Target sequence: MNTATANRQLKVGDALPGFTRSCDEIQLFLYNAVLYNAHRIHFDYPYARDVEGYPGLVVAGPLLGDWLHQCVEEWLDGEGELARISYSNRGAAYVGDALHVGGEVTAVNEDAGTAALVLWVRNDDGATLVPGEATVQLGGGLRP

Starting antibody Fv: VH: EVQLVESGGGLVQPGGSLRLSCAASGFPFSSGRMHWVRQAPGKGLEWVGWIRTRYDETDYADSVKGRFTISADTSKNTAYLQMNSLRAEDTAVYYCARVVFDPTYWGQGTLVTVSS VL: DIQMTQSPSSLSASVGDRVTITCRASQDIFFLLAWYQQKPGKAPKLLIYSAALLQSGVPSRFSGSGSGTDFTLTISSLQPEDFATYYCQQDVSFHLTFGQGTKVEIK

Here is the predicted structure of the unmutated complex.
């Protein structure tokens, strides 16, 4: 047996590689234009500050979710499938923030070939802005 | 090395005031939240409030709102809990705790006794 | 606010026993749950974070599970140093709330 990917040796506590992202106001504008998301908190700083009370332009929640998907898919590297993902936007992320995307394995089911993950988007203030959870179906091993 | 050291506890009469300090070292003080958590003798842990040191933003438990004020001095890496209109039920060990990510750091606690 | 209900409030056990403590949240807290151990006169010590992840230096006999509203702390084989009070805690709203505690006593 024993190819490098044939039998992943996952354990609870294993960290996903993760990455750091940010966006500027131009990237956010274009992203929201594709989504037809015209909420002023994403492009109108006086409105975001004076009406909604935010210290900056708010990064679109779907973009943060996209980064969580990317984090899992890059970790899988074609060796399994993302079976389920969910997340909640509990705090705002702002244009210019350095946003740390990552995750850790919380359970492994060898018989089912699955693993459970917690995922996050965090800022430099240490807040978990987007808690997420995922289940992956692992490939490899003794597949028929 | 992360350290949180509370001070300022003592005996105070009902209706009195007391100011607690939490001196912090070994981490960037201007990131994350500093919490105050208390524990009455023989009882469980009760959250009191937090300060978000970067933005000087605060929030409080309903039981202390209007009577307690949390502040911070970033030049001294110190958070404060100003306690006014103290009541017997405020008697507790008061901890400061720092939460940035899941690892939470706790101070050793300082005892406040509110008694006639 | 989010209420955290622990069960049982106390238990007696012998060295070597398997001990299970439960914590229920009044609403969905995702995986944002921590377990603490506290001995008399000491500050709480973090054991488990993110519901299931062991803090560095914590023995592997401790484990956590659950997500959403129902969570469990398990000690697979109780040791003399494990007699303490255990608390669950959530920080979804940053209004931290704690379970009322579970005192584990020597039988």
């Amino acid at each position: 047996m024993n190819t490098a990917t044939a039998n992943r040796q996952l354990k609870v506590g294993d960290a996903l590689p993760g990455f750091t992202r940010s966006c500027d106001e131009i990237q956010l504008f274009l992203y929201n234009a594709v989504l037809y998301n015209a909420h002023r908190i994403h492009f109108d700083y006086p409105y975001a500050r004076d009406v909604e009370g935010y210290p900056g332009l708010v990064v679109a929640g779907p973009l943060l979710g996209d980064w969580l998907h990317q984090c899992v898919e890059e970790w899988l590297d074609g060796e399994g499938e993302l079976a389920r993902i969910s997340y909640s936007n509990r705090g705002a992320a702002y244009v210019g923030d350095a946003l740390h995307v990552g995750g850790e394995v919380t359970a492994v089911n060898e018989d089912a070939g699955t693993a459970a993950l917690v995922l996050w988007v965090r800022n430099d203030d240490g807040a978990t802005l987007v808690p997420g959870e995922a289940t992956v179906q692992l490939g490899g091993g003794l597949r028929p | 090395e992360v350290q949180l050291v509370e001070s300022g506890g003592g005996l105070v009469q009902p209706g009195g005031s007391l100011r607690l300090s939490c001196a912090a070292s070994g981490f960037p003080f201007s990131s994350g939240r500093m919490h105050w958590v208390r524990q009455a003798p023989g009882k469980g842990l009760e959250w009191v409030g937090w300060i978000r040191t970067r933005y000087d933003e605060t929030d409080y438990a309903d039981s202390v709102k209007g009577r307690f004020t949390i502040s911070a001095d970033t030049s001294k890496n110190t958070a404060y809990l100003q306690m006014n209109s103290l009541r017997a039920e405020d008697t507790a060990v008061y901890y400061c705790a720092r939460v940035v990510f899941d690892p939470t750091y706790w101070g050793q606690g300082t005892l406040v006794t509110v008694s006639s | 606010d989010i209420q955290m209900t622990q069960s049982p409030s106390s238990l007696s056990a012998s060295v070597g026993d398997r001990v299970t403590i439960t914590c229920r949240a009044s609403q969905d807290i995702f995986f944002l749950l921590a377990w603490y151990q506290q001995k008399p006169g000491k500050a709480p010590k973090l054991l488990i974070y993110s519901a299931a992840l062991l803090q560095s230096g914590v023995p592997s006999r401790f484990s956590g599970s659950g997500s959403g509203t129902d969570f469990t702390l398990t000690i697979s084989s109780l040791q003399p140093e494990d007699f303490a009070t255990y608390y669950c805690q959530q920080d979804v709203s940053f209004h931290l709330t704690f379970g009322q505690g579970t005192k584990v006593e020597i039988k």

The target was a bacterial acyl dehydratase. The site spanned strands carrying S86 to S88, E104 to T106, V118 to R122, G126, T128 and P131 to E133, together with loop residues such as R90 and D125. Binder residues are marked HC (heavy chain) or LC (light chain), unmarked residues belong to the target, and numbering is sequential along each chain. Nothing was tested at the bench: all structures and effects on binding were computed predictions.

Round 1 made LC F31S in CDR-L1. The phenylalanine had rested against V118, P131, G132 and E133, with a backbone hydrogen bond to E133. The mutation was predicted to be very harmful and was dropped. No reliable binding pose emerged, probably because serine was too small and polar to cover this largely nonpolar patch.

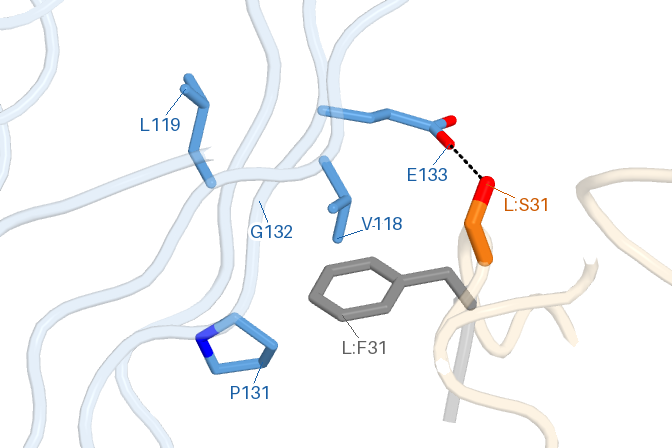
LC F31S beside V118, L119, P131, G132 and E133, with the old side chain in gray, the new one in orange and target residues in blue. In every panel, a dashed line is a polar contact in that particular model; the text follows the consensus of the predictions, so the two can differ.

Round 2 tried HC R54N in CDR-H2, where the arginine had formed a salt bridge with D125. The change was predicted to be harmless, but brought no gain and was not kept. Asparagine only grazed D125, while LC L32 picked up a contact with T128. The salt bridge seemed dispensable, perhaps because HC R52 also paired with D125.

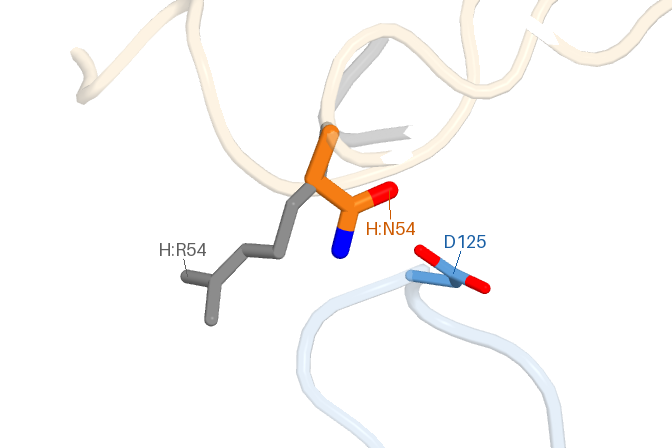
HC R54N near D125, with the old binder superimposed on the new pose.

In round 3, LC F30Q replaced a CDR-L1 ring that had lain against S88 and P131. The variant was a far poorer predicted binder than the working design and could not be placed on the target with confidence. A flexible, polar amide was probably a poor substitute for a flat ring on these strands.

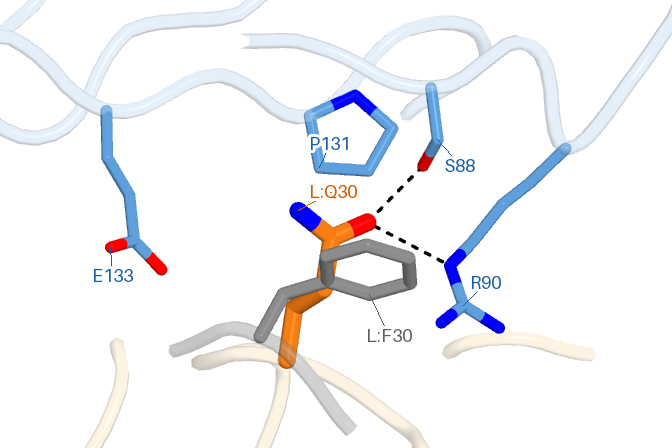
LC F30Q with S88, R90, P131 and E133.

Round 4 introduced LC L32D in the same loop, where leucine had contacted R90 and P131. This was predicted to impair binding severely, and the complex had no dependable pose. Although an arginine was nearby, the cost of losing nonpolar contact and partly burying a charge probably outweighed any attraction.

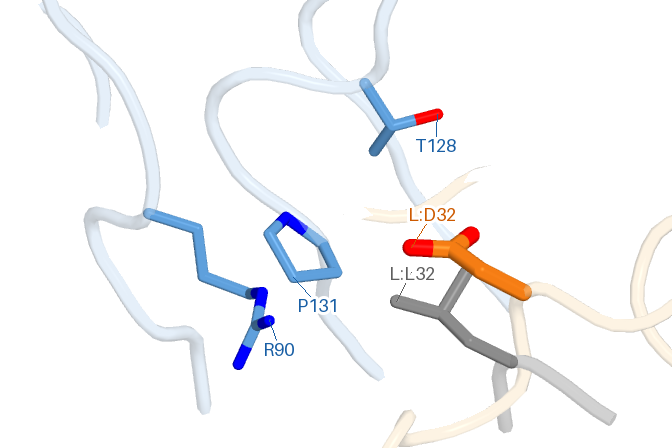
LC L32D with R90, T128 and P131.

Round 5 tested LC F31L, again replacing the ring that covered V118 and P131 to E133. Predicted binding was greatly impaired, and no convincing pose was found. Hydrophobicity alone was apparently not enough, and the shorter, branched leucine may have lacked the reach or shape for this patch.

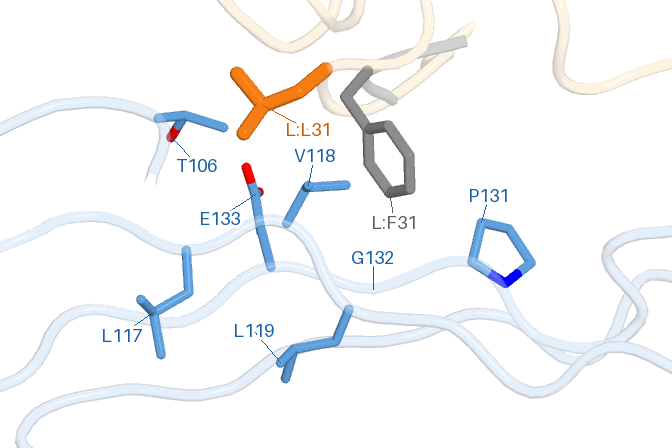
LC F31L with T106, L117 to L119 and P131 to E133.

Round 6 made HC R54Y, exchanging the arginine that paired with D125. The mutation was predicted to be very harmful, so the starting sequence remained the working design. There was no trustworthy pose to explain the result. Since asparagine had been tolerated, trouble accommodating a rigid ring seemed a likelier cause than loss of the charge.

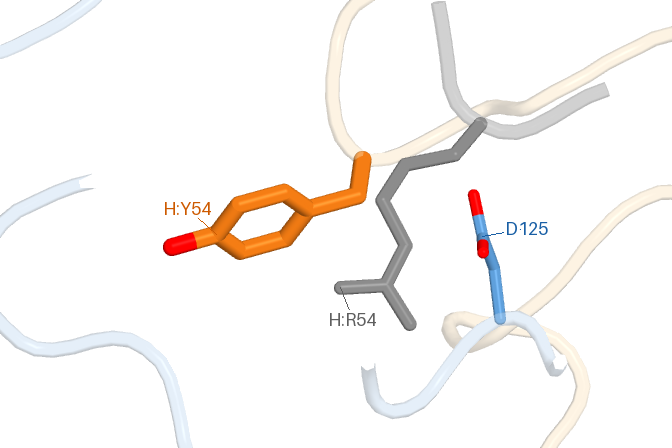
HC R54Y near D125.

Round 7 moved to CDR-L3 with LC V92F. The valine had engaged the target through a backbone hydrogen bond to R90. The mutation was predicted to improve binding and entered the working design. Phenylalanine kept that bond and added packing against S88 and R90. Elsewhere, LC F30 gained contact with Y87 and E133, and HC G32 gained further backbone hydrogen bonding to D125. The ring probably helped by covering surface that valine could not reach.

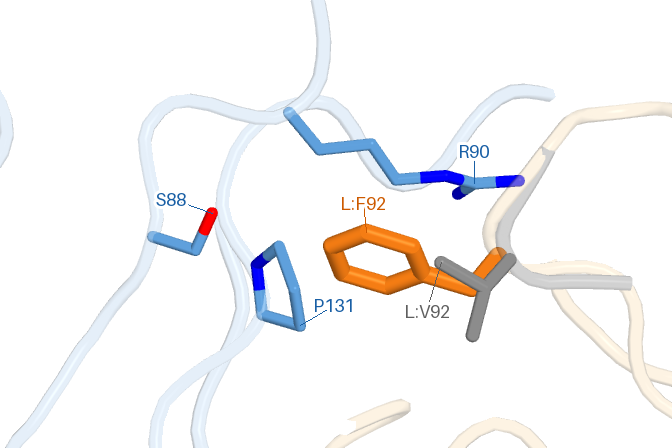
LC V92F with S88, R90 and P131.

Round 8 tried LC D91E next door. In the working design, this aspartate held R90 through both a backbone hydrogen bond and a salt bridge. The variant was a poorer predicted binder and was set aside. Glutamate retained the hydrogen bond but lost the salt bridge. Its charge was the same, so the extra methylene probably fitted badly here, and the lost bridge need not have been the cause by itself.

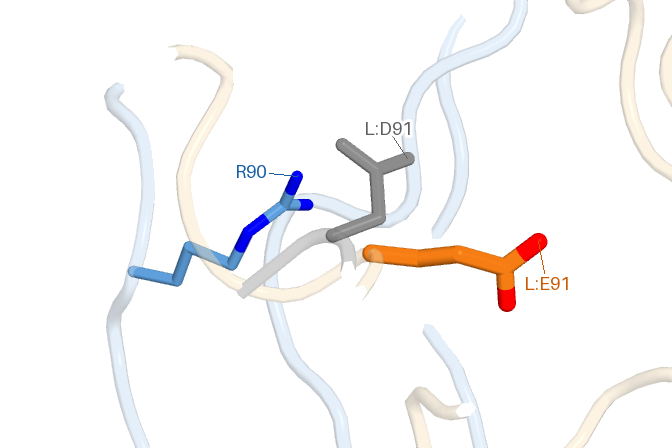
LC D91E beside R90.

In round 9, LC L53N altered a CDR-L2 leucine that leaned on E104 and T106. It was predicted to be harmless, though it was not adopted. Asparagine just brushed E104, LC F31 traded contact with G132 for W120, and the salt bridge from LC D91 to R90 disappeared. The leucine's packing on these polar residues appeared to contribute little.

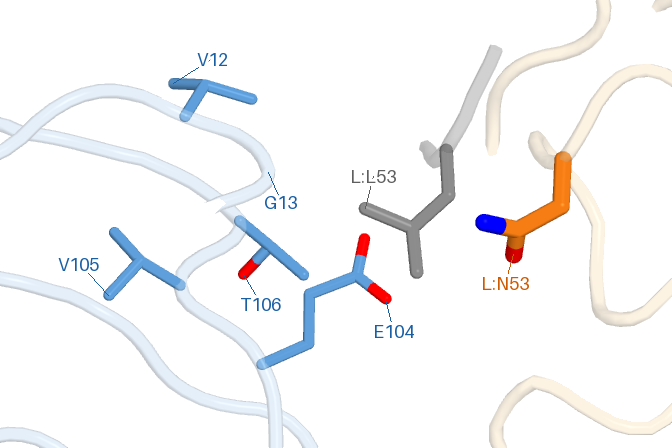
LC L53N with V12, G13 and E104 to T106.

Round 10 made LC F92W, enlarging the ring that sat against S88 and R90. Predicted binding was about unchanged, and phenylalanine stayed. Tryptophan preserved those contacts and the backbone bond to R90, and also reached P131. LC F31 gained packing with E133, while the LC D91 salt bridge and a hydrogen bond from HC G32 to D125 were lost. Either ring seemed large enough to cover the useful surface.

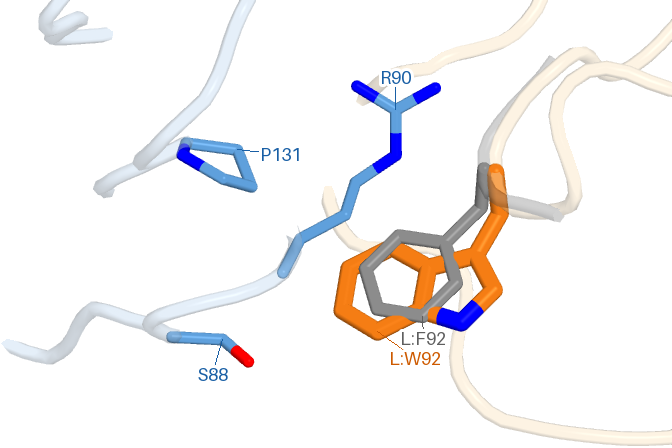
LC F92W with S88, R90 and P131.

Round 11 tested LC F31Y. At this stage the phenylalanine touched V118, L119, P131 and G132 and made a backbone hydrogen bond to E133. The mutation was predicted to be helpful and was carried forward alongside LC V92F. Tyrosine lay against V118, P131, G132 and E133 and hydrogen-bonded to the backbone of L119, in place of the bond to E133. The likely advantage was a hydroxyl that could engage the target's main chain while the ring still covered the patch.

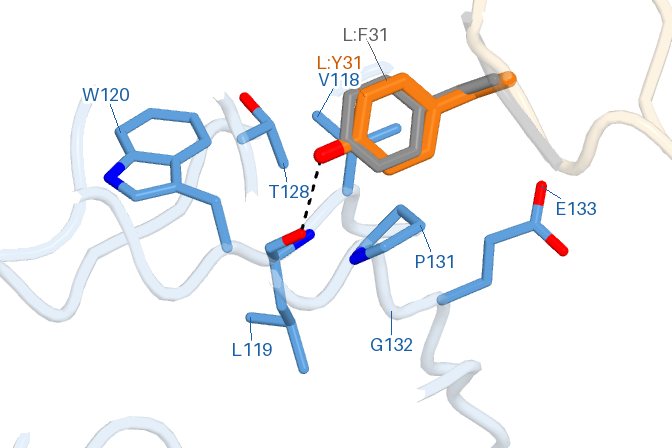
LC F31Y with V118 to W120, T128 and P131 to E133.

Round 12 combined HC F101N + LC S93D. HC F101, in CDR-H3, had contacted R122 and G126 and shared a main-chain hydrogen bond with G126, whereas LC S93, in CDR-L3, had no lasting contact with the target. The double mutant was a better predicted binder and became the working design. HC N101 kept the G126 bond and the R122 packing and added a backbone hydrogen bond to R122, while LC D93 only skimmed R90. HC R98 gained a hydrogen bond to the D125 backbone and LC Y31 gained contact with L119, but the main-chain bond between HC G32 and D125 was lost, as was the LC D91 salt bridge. Better hydrogen bonding around R122 or extra negative charge near R90 could have helped, but neither mutation was tried alone.

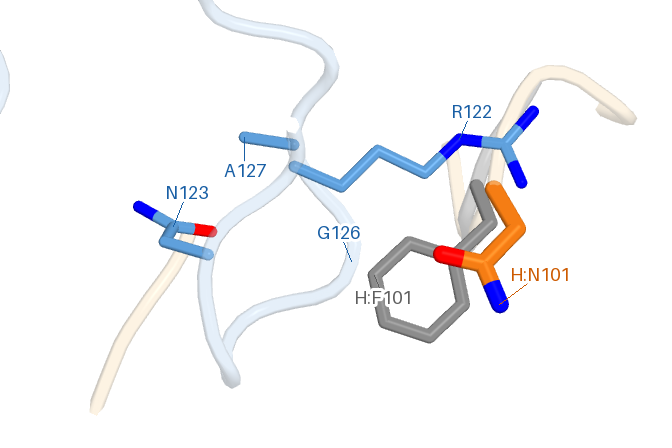
HC F101N with R122, N123, G126 and A127.

Round 13 made LC Y31M, replacing the tyrosine that covered V118, L119, P131 and G132 and bonded to the L119 backbone. The swap was predicted to be harmless, and tyrosine was retained. Methionine settled against T106 and V118. LC S67 gained a hydrogen bond to E133, though the like-charged LC D28 also came close to that glutamate. LC F30 lost contact with P131, and LC F94 with G91. A ring was thus not essential in this background. The long, flexible methionine may have adapted where leucine could not, although the mutations kept since round 5 could also have made the position more forgiving.

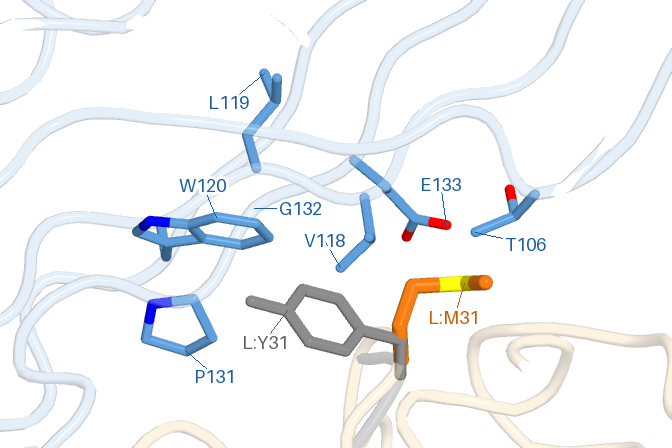
LC Y31M with T106, V118 to W120 and P131 to E133.

Round 14 paired LC Y31I + LC A52Y. The tyrosine had made the same packing and L119 bond as before, and the CDR-L2 alanine had touched T106. Together the mutations were predicted to impair binding, and both were discarded. LC I31 reached only V118, while LC Y52 met T106 and V118 and hydrogen-bonded to E133. New contacts also linked LC F30 to G132, LC L53 to V118 and LC S67 to E133, but LC F92 left S88. A poor fit for branched isoleucine would have matched the leucine result, yet the added bulk at LC position 52 could equally have been responsible.

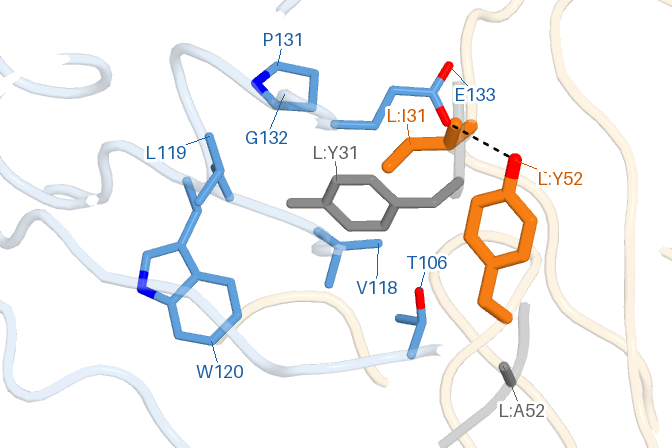
LC Y31I + LC A52Y with T106, V118 to W120 and P131 to E133.

Round 15 tried LC F30Y, at a ring that by then spanned S86, Y87, S88, P131 and E133. The variant was about as good a predicted binder as the working design and did not replace it. Tyrosine added a hydrogen bond to the Y87 backbone and kept the packing except at P131. Set beside the glutamine result, this suggested that the ring mattered and the hydroxyl was optional.

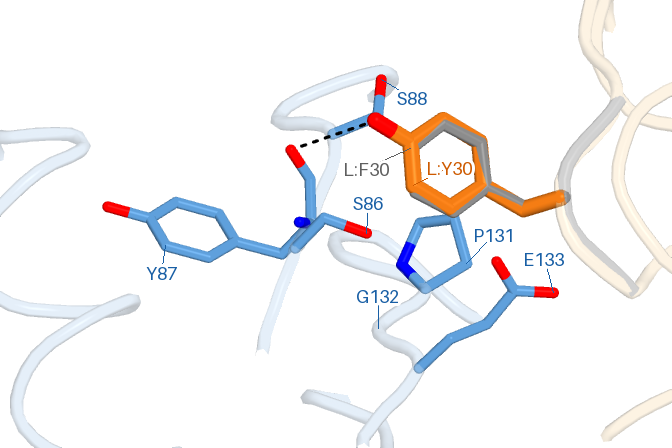
LC F30Y with S86 to S88 and P131 to E133.

The best design overall carried HC F101N + LC F31Y + LC V92F + LC S93D. It was a far better predicted binder than the starting Fv, and its interface was modelled with confidence.

Final sequence: VH: EVQLVESGGGLVQPGGSLRLSCAASGFPFSSGRMHWVRQAPGKGLEWVGWIRTRYDETDYADSVKGRFTISADTSKNTAYLQMNSLRAEDTAVYYCARVVNDPTYWGQGTLVTVSS VL: DIQMTQSPSSLSASVGDRVTITCRASQDIFYLLAWYQQKPGKAPKLLIYSAALLQSGVPSRFSGSGSGTDFTLTISSLQPEDFATYYCQQDFDFHLTFGQGTKVEIK

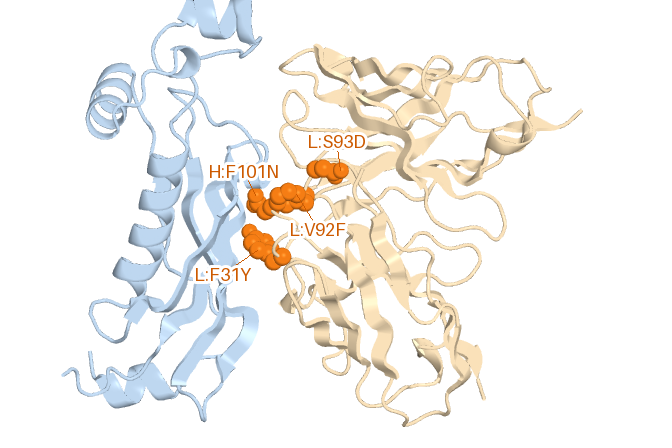
The whole final complex, with the target in pale blue, the binder in pale orange and the side chains that differ from the start as orange spheres.

Taken together, the predictions favored a binder that covered the target's strands around P131 with large, mostly nonpolar CDR-L1 side chains. LC position 30 called for an aromatic ring, either phenylalanine or tyrosine. LC position 31 was well served by tyrosine, which combined packing with a bond to the L119 backbone, and methionine did about as well in the improved background. LC position 32 favored leucine over aspartate. In CDR-L3, the preference was for phenylalanine or tryptophan at LC position 92, against S88 and R90, and for aspartate at LC position 91.

The heavy chain met the target mainly through polar contacts, with HC S31 and HC R98 bonding to D125, HC N101 to R122 and G126, and HC D102 to R122 and T128. The evidence for HC N101 came only in combination with LC D93. Asparagine was tolerated at HC position 54 and LC position 53. The predictions argued against glutamine at LC position 30, serine or leucine at LC position 31, aspartate at LC position 32, glutamate at LC position 91, tyrosine at HC position 54, and the pairing of LC I31 with LC Y52. On this surface, side-chain shape and hydrogen bonds involving the backbone appeared to count for more than preserving individual salt bridges.